# A helical minibinder against a lipoyl-binding domain-containing protein

The surface covered by this binder has two parts: a helix at the target's N-terminus, rich in leucine, isoleucine and phenylalanine, and a set of strands carrying both nonpolar and charged side chains. The target is a lipoyl-binding domain-containing protein from Paucilactobacillus, possibly represented here by a single domain.

Target sequence: MNQLKKILQQFLAIFNHHSSETYQQNGLQITEKNGLFEVGLTNQILEEVGEISFIKSPDLNDQINQGDQLLDVEGGKVVETFPAPTNGKIVALNSAIIDHPNNLSEQSQQWLVTIKSN

The binder has 64 residues and three helices.

Starting sequence: SEYDELMAELAELSEEEKEEYRELIEETREEKEAEYERNRDNGEPGALLMFIGFLIFEKDFDAL

Computed backbone of the complex, before any changes:
């Protein structure tokens, strides 16, 4: 086997051997694996806020601290703010949903931000 | 950490070896993106995480 391919396979093995955990915290649904946190809203919050008109998110590469204001969500029924679940950096944003929040519904959970914890 | 040790080993590659890795990494990224899309369509929680982890690795490698 090519030595270069072996090293890439070592990275993939490191990442693939970690189990993921899915849990809910402060209205967020969170899936964590290898220090990466995929964050979306719980079905309960999607039901409570109703049709979402606006989401305010951090910017890509922003450093955040646990408890900081991570997401602001304005719906037809409520305005709610959600705290960051961990210290870390924003490494991905779901721009398709954030820029067009009417695509998000109570029957479709989708991630909004991904955090790499520090 | 195992990741830090891997990156340190990769930093010692010759420029020719690094170029071969970049080609392999690009091919692998396409594969991981397809895996993400399939897992997303199947509704698997955390479907994005492997792809994002790989993109972070690619960025770190490009900075070597």
């Amino acid at each position: 086997m090519n030595q270069l391919k072996k090293i890439l396979q070592q990275f993939l093995a490191i990442f693939n051997h970690h189990s993921s955990e899915t849990y809910q915290q402060n209205g967020l649904q969170i899936t964590e694996k290898n220090g990466l946190f995929e964050v979306g809203l719980t079905n309960q919050i999607l039901e409570e806020v109703g049709e979402i008109s606006f989401i305010k998110s951090p910017d890509l590469n922003d450093q955040i601290n646990q408890g900081d204001q991570l997401l602001d969500v304005e719906g037809g029924k409520v305005v709610e703010t959600f705290p960051a679940p961990t210290n870390g950096k924003i490494v991905a944003l779901n721009s398709a949903i954030i820029d067009h929040p009417n695509n998000l519904s109570e029957q479709s959970q989708q991630w909004l931000v991904t955090i790499k914890s520090n | 950490s195992e990741y830090d040790e891997l990156m340190a080993e990769l930093a010692e590659l010759s420029e020719e070896e690094k170029e071969e890795y970049r080609e392999l990494i690009e091919e692998t990224r396409e594969e991981k993106e397809a895996e993400y899309e399939r897992n997303r369509d199947n509704g698997e929680p955390g479907a994005l995480l492997m792809f994002i982890g790989f993109l972070i690795f690619e960025k770190d490698f490009d900075a070597l």

All structures and binding outcomes here are computed predictions, not measurements. Each candidate makes one or two substitutions in the running best, and replaces it only by ranking higher. The first running best is the starting design, which cannot be placed on the target with confidence.

## L49N

With L49N, in the binder's third helix, predicted binding to the target gets worse. Asparagine puts a small polar amide in place of a nonpolar branch. Neither design has a dependable placement, so no particular contact explains the decline.

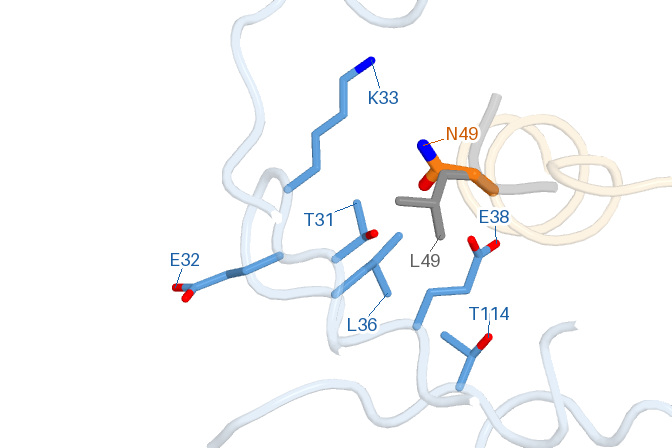
L49N beside target T31, K33, L36 and E38, with the old side chain gray, the new one orange and target residues blue. Each close-up shows one of several predicted models, with close polar atoms joined by dashes; the discussion ignores those that don't recur across predictions.

## E20M and F54E

Against the target, the E20M and F54E variant is predicted to perform worse than the running best. The second helix loses a negative charge, while the third gains one at the cost of an aromatic ring. The binding mode remains uncertain, and the two effects cannot be separated.

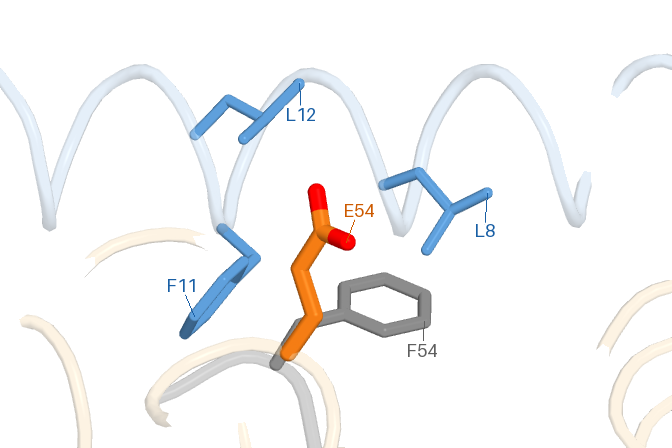
F54E with target L8, F11 and L12.

## Y3R

Should the binder carry Y3R, its affinity for the target is expected to fall. A flexible, positively charged chain replaces an aromatic ring in the first helix. The ring may offer useful nonpolar surface, but there is no reliable complex in which to check.

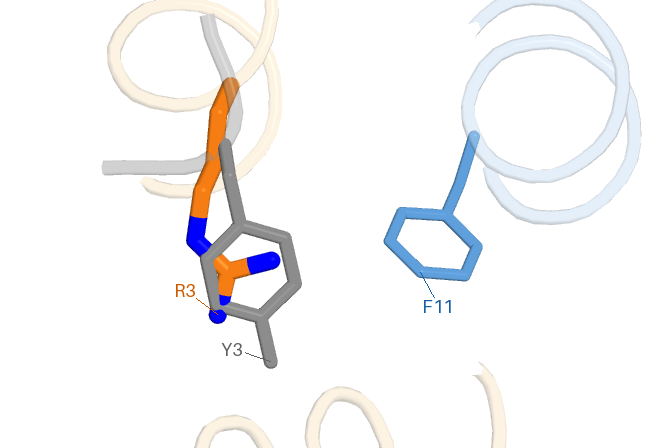
Y3R next to target F11.

## E9R

In the E9R variant, predicted recognition of the target is about the same. Reversing this charge in the first helix leaves the binder's placement unresolved. With no clear gain, the starting design stays.

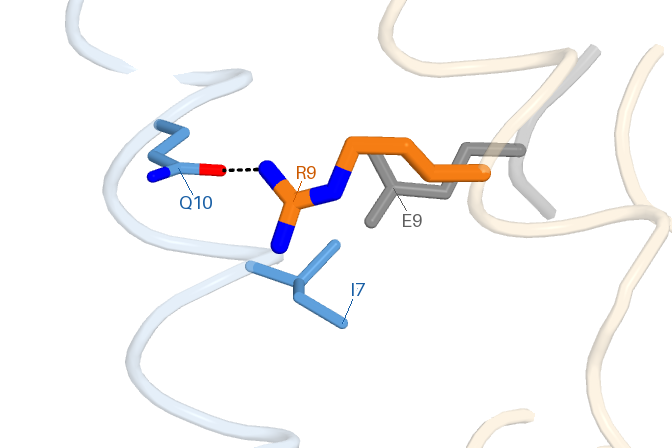
E9R near target I7 and Q10.

## Y21K and F54S

Judged against the running best, the Y21K and F54S variant has a looser predicted hold on the target. The second and third helices each give up an aromatic ring for a charged or polar group. Lost nonpolar surface is a plausible cause, though neither design docks convincingly.

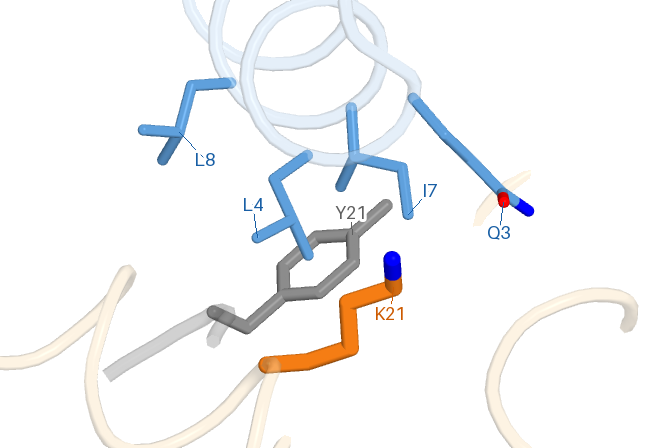
Y21K among target Q3, L4, I7 and L8.

## G46E

When it comes to G46E, predicted binding gets better, and a confident complex appears for the first time. The new glutamate, early in the third helix, forms a salt bridge with target K33 and a hydrogen bond with target S20. These contacts may fix the binder's position, and replacing flexible glycine may also steady the helix. G46E is carried forward.

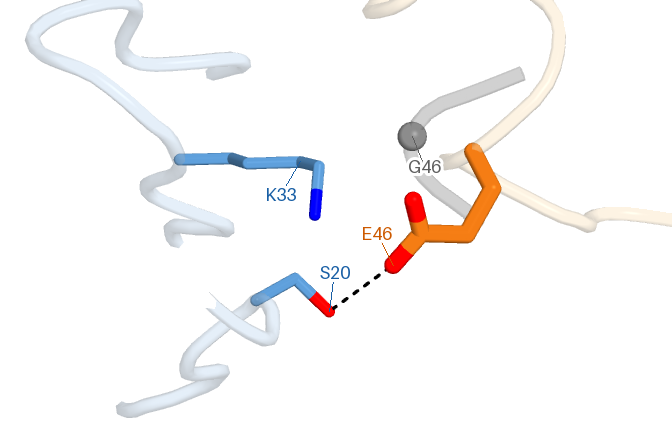
G46E with target S20 and K33, the old binder superimposed on the new pose.

## E2R and L49Q

The E2R and L49Q variant is predicted to perform far worse than the running best, and the complex is no longer well defined. Beforehand, binder E2 rests against target I14, while binder L49 lightly brushes target F15, T31, K33, L36 and E38. Both amides tried at position 49 accompany a decline, which suggests that it prefers a nonpolar side chain, although E2R may contribute here.

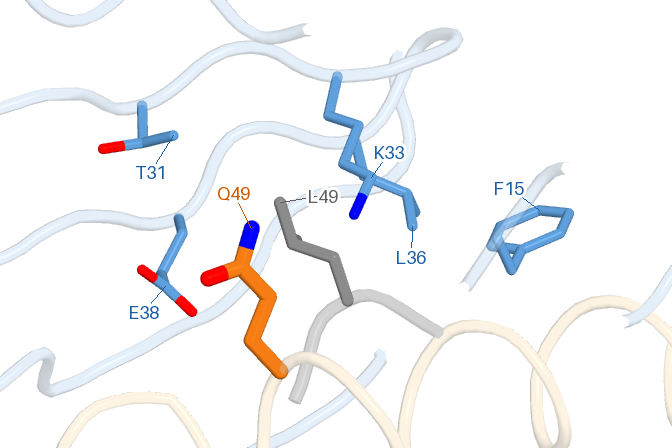
L49Q with target F15, T31, K33, L36 and E38.

## L6I and G53A

Should the binder carry L6I and G53A, its computed affinity rises. In the first helix, isoleucine keeps leucine's contacts with target Q10, F11 and I14. In the third, glycine only grazes target F11, F15 and L36, whereas alanine's methyl group settles against F15. Filling that space and stiffening the helix could both help, but neither substitution is tested alone.

Elsewhere, binder E9 reaches target I7, and binder L13 takes over from binder E20 against target L4. The hydrogen bond from binder Y21 moves from the backbone of target Q3 to that of L8. Both substitutions are kept.

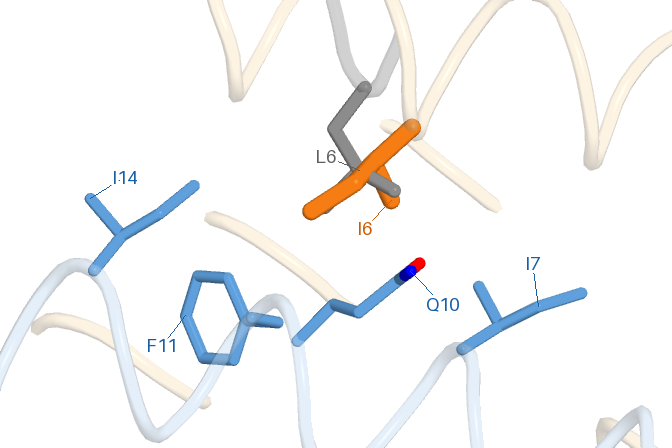
L6I with target I7, Q10, F11 and I14.

## I52E

In the I52E variant, modelled recognition of the target is poorer. Isoleucine in the third helix lies against L36, A92 and T114 on the target's strands. Glutamate keeps the last two and adds a hydrogen bond to T114, but loses L36, while binder L49 loses target E38. The new bond probably cannot repay the cost of putting a charge on a largely nonpolar patch.

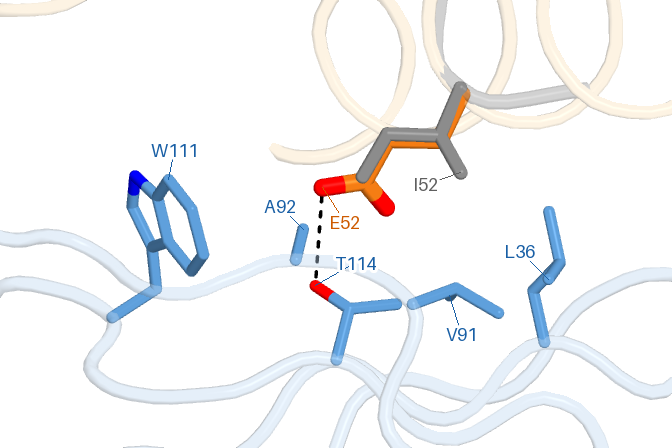
I52E with target L36, V91, A92, W111 and T114.

## P45A

Compared with the running best, the P45A variant's predicted hold is looser. Proline and alanine both touch target T31, so the direct contact does not explain the result. Binder L49 does lose target L36, hinting that the rigid proline helps position the beginning of the third helix.

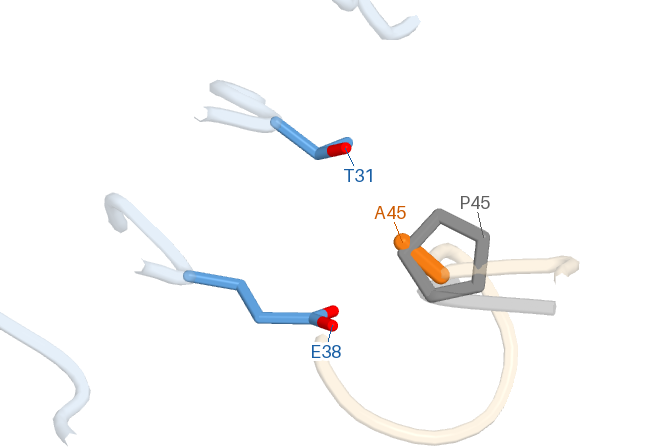
P45A near target T31 and E38.

## E9K and F54A

With E9K and F54A, predicted binding gets much worse, and the binder can no longer be placed reliably. In the running best, binder E9 touches target I7, and binder F54 lies against L8, F11 and L12 of the target helix. Alanine is too small to cover that patch. The missing ring is the likelier cause, since every candidate lacking F54 declines and E9R made little difference in the starting design. Still, F54 is never changed alone.

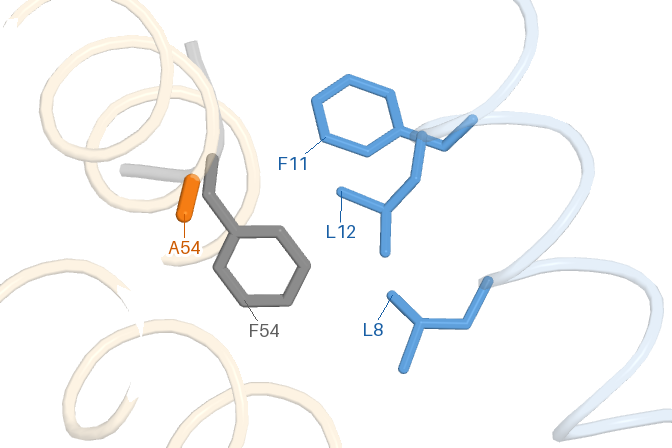
F54A with target L8, F11 and L12.

## I52M

Against the target, the I52M variant is computed to perform far worse than the running best. The isoleucine's contacts with target L36, A92 and T114 give way to an uncertain binding mode. Methionine is nonpolar too, so that property is evidently not enough. Like glutamate, it is longer and unbranched near the backbone, which suggests that this site favors isoleucine's compact shape.

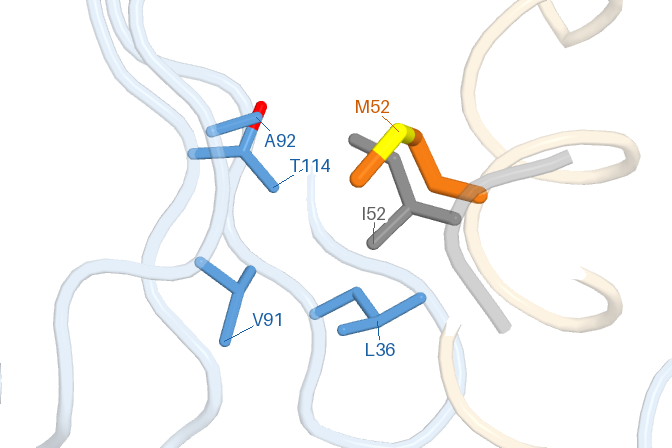
I52M with target L36, V91, A92 and T114.

## L48R and I56E

Should the binder carry L48R and I56E, its affinity is predicted to rise. Both sites are in the third helix, where leucine had rested against target E38 and W111, and isoleucine against target K116. Arginine keeps W111 and forms a salt bridge with E38. Glutamate bridges to target K89 and K116 and also lies against target V91.

Binder D60 gains a salt bridge with target K116, while binder Y36 loses a hydrogen bond to target W111 and binder E46 leaves target S20. Matching the charges on the strands seems to outweigh these losses, though the credit cannot be divided. The pair is carried forward.

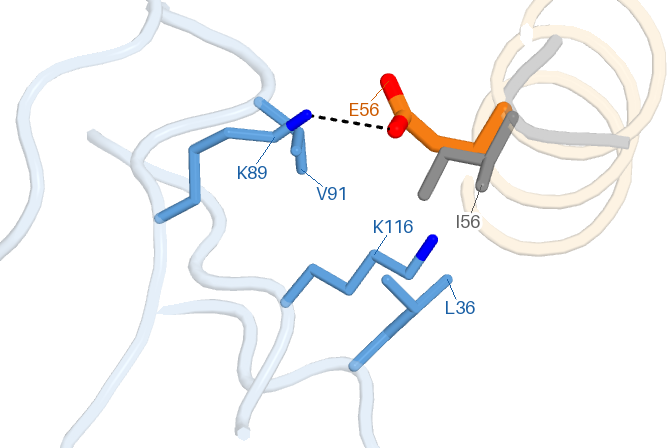
I56E with target L36, K89, V91 and K116.

## Y21F

In the Y21F variant, predicted recognition is better. Removing the hydroxyl from this second-helix residue ends its hydrogen bond to the backbone of target L8, but the ring stays against target L4, I7 and L8. Binder L24 also loses target L8, so the contacts alone do not explain the gain. Possibly the hydroxyl costs more to bury among these nonpolar residues than its bond returns. Y21F joins the running best.

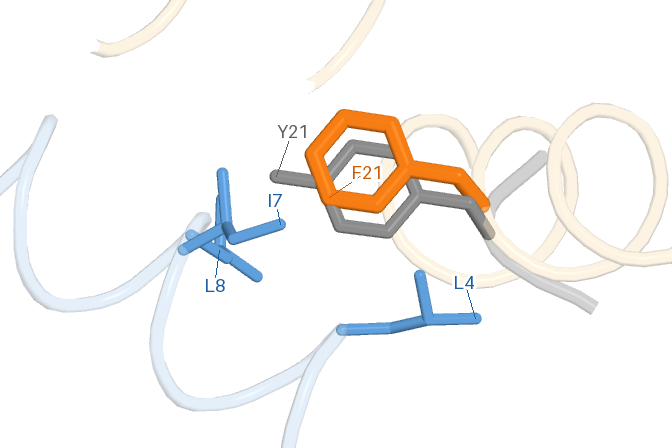
Y21F with target L4, I7 and L8.

## F21P and F57Y

Judged against the running best, the F21P and F57Y variant has a far looser predicted hold. Proline retains target L4 and L8 but loses I7. Tyrosine at 57, in the third helix, keeps target F11 and adds F15.

Binder L24 shifts from target L4 to L8 and binder P45 regains target T31, while binder L49 and M50 lose target F15 and L12, respectively. Proline lacks the backbone NH that a helix needs, so distortion of the second helix is a reasonable suspicion, although F57Y cannot be cleared.

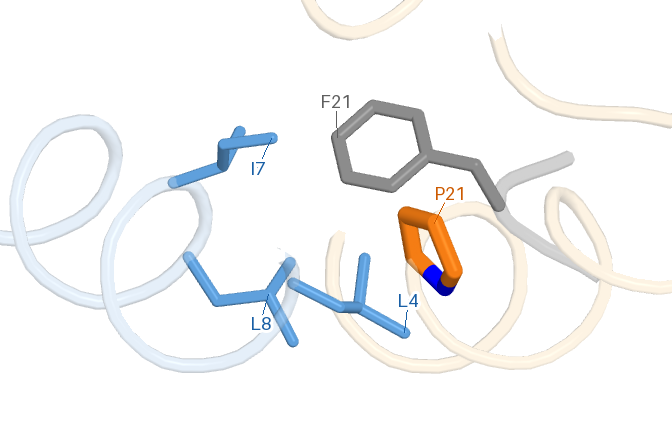
F21P with target L4, I7 and L8.

## I6V and F21L

When it comes to I6V and F21L, modelled binding gets worse. Valine keeps target Q10 but no longer reaches F11 or I14, and leucine keeps target L4 but loses I7 and L8. Binder P45 picks up target T31, and binder I52 loses target T114. Both new side chains are nonpolar but smaller, so reduced coverage of the target helix probably matters, at one site or both.

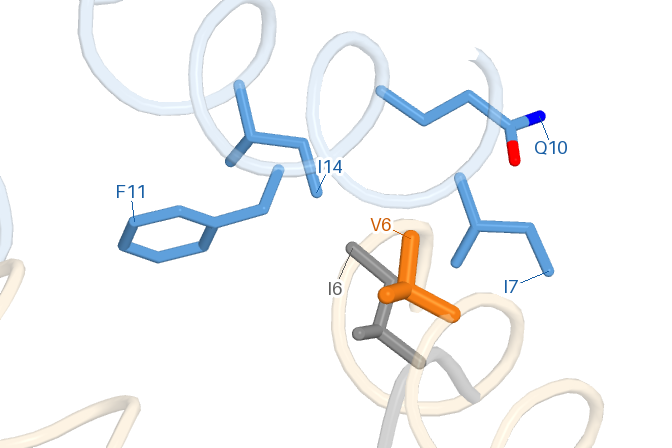
I6V with target I7, Q10, F11 and I14.

## L10Y

The L10Y variant is predicted to perform far worse than the running best. Leucine in the first helix sits against target I7, which tyrosine only skims. Binder L13, L24 and P45 gain target I7, L8 and T31, respectively, while binder I52 loses target T114. These scattered changes suggest that the bulky ring shifts the fit, but they do not fully account for so large a drop.

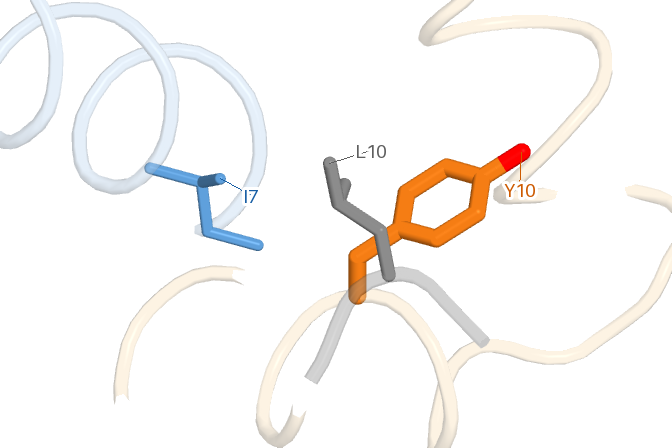
L10Y beside target I7.

## L24I

Should the binder carry L24I, its affinity is expected to fall. Leucine in the second helix touches target M1, L4 and K5, whereas isoleucine reaches only L4. The two are isomers, so shape is the likely cause: isoleucine branches closer to the backbone and seems unable to cover the same stretch.

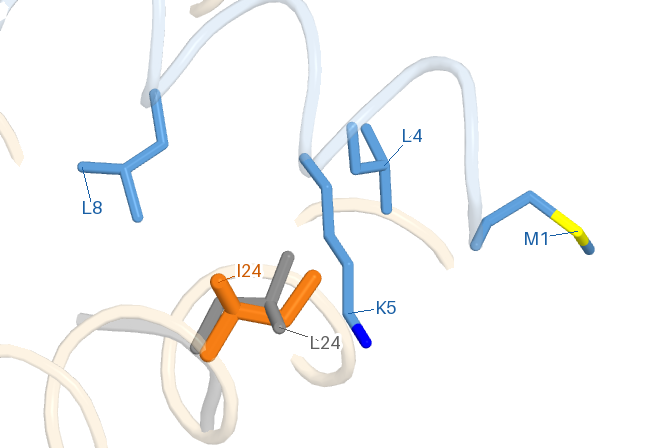
L24I with target M1, L4, K5 and L8.

## What the target asks of a binder

The best design overall carries L6I, Y21F, G46E, L48R, G53A and I56E. It ranks far above the start, and its predicted interface is confident.

Final sequence: SEYDEIMAELAELSEEEKEEFRELIEETREEKEAEYERNRDNGEPEARLMFIAFLEFEKDFDAL

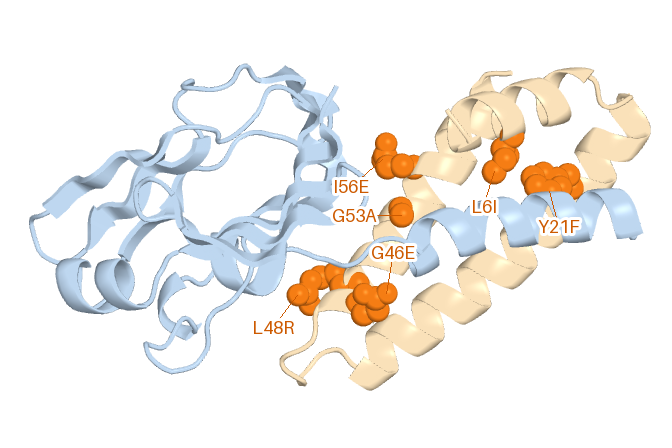
The whole final complex, with the target pale blue, the binder pale orange and side chains that differ from the start as orange spheres.

Along the target helix, the predictions favor nonpolar side chains of the right size and shape. Binder I6, L10, F21 and L24 cover target residues from M1 to I14, with phenylalanine preferred over tyrosine at 21. Binder Y3, L49, M50, A53, F54 and F57 complete the cover over target L8, F11, L12 and F15, though the evidence for these comes largely from contacts and paired substitutions.

On the strands, the predictions favor a compact isoleucine at binder position 52, against target L36, A92 and T114, with complementary charges around it. Binder E46 pairs with target K33, binder R48 with target E38, binder E56 with target K89 and K116, and binder D60 with target K116. Proline is preferred to alanine at binder position 45.

The changes to avoid, on these predictions, are polar groups at binder position 49, longer chains at 52, a bulky ring at 10, branching near the backbone at 24 and, less certainly, loss of the rings at 3, 21 and 54. An added hydrogen bond is no guarantee of improvement: the favored design pairs charge with charge and keeps the nonpolar patches closely covered.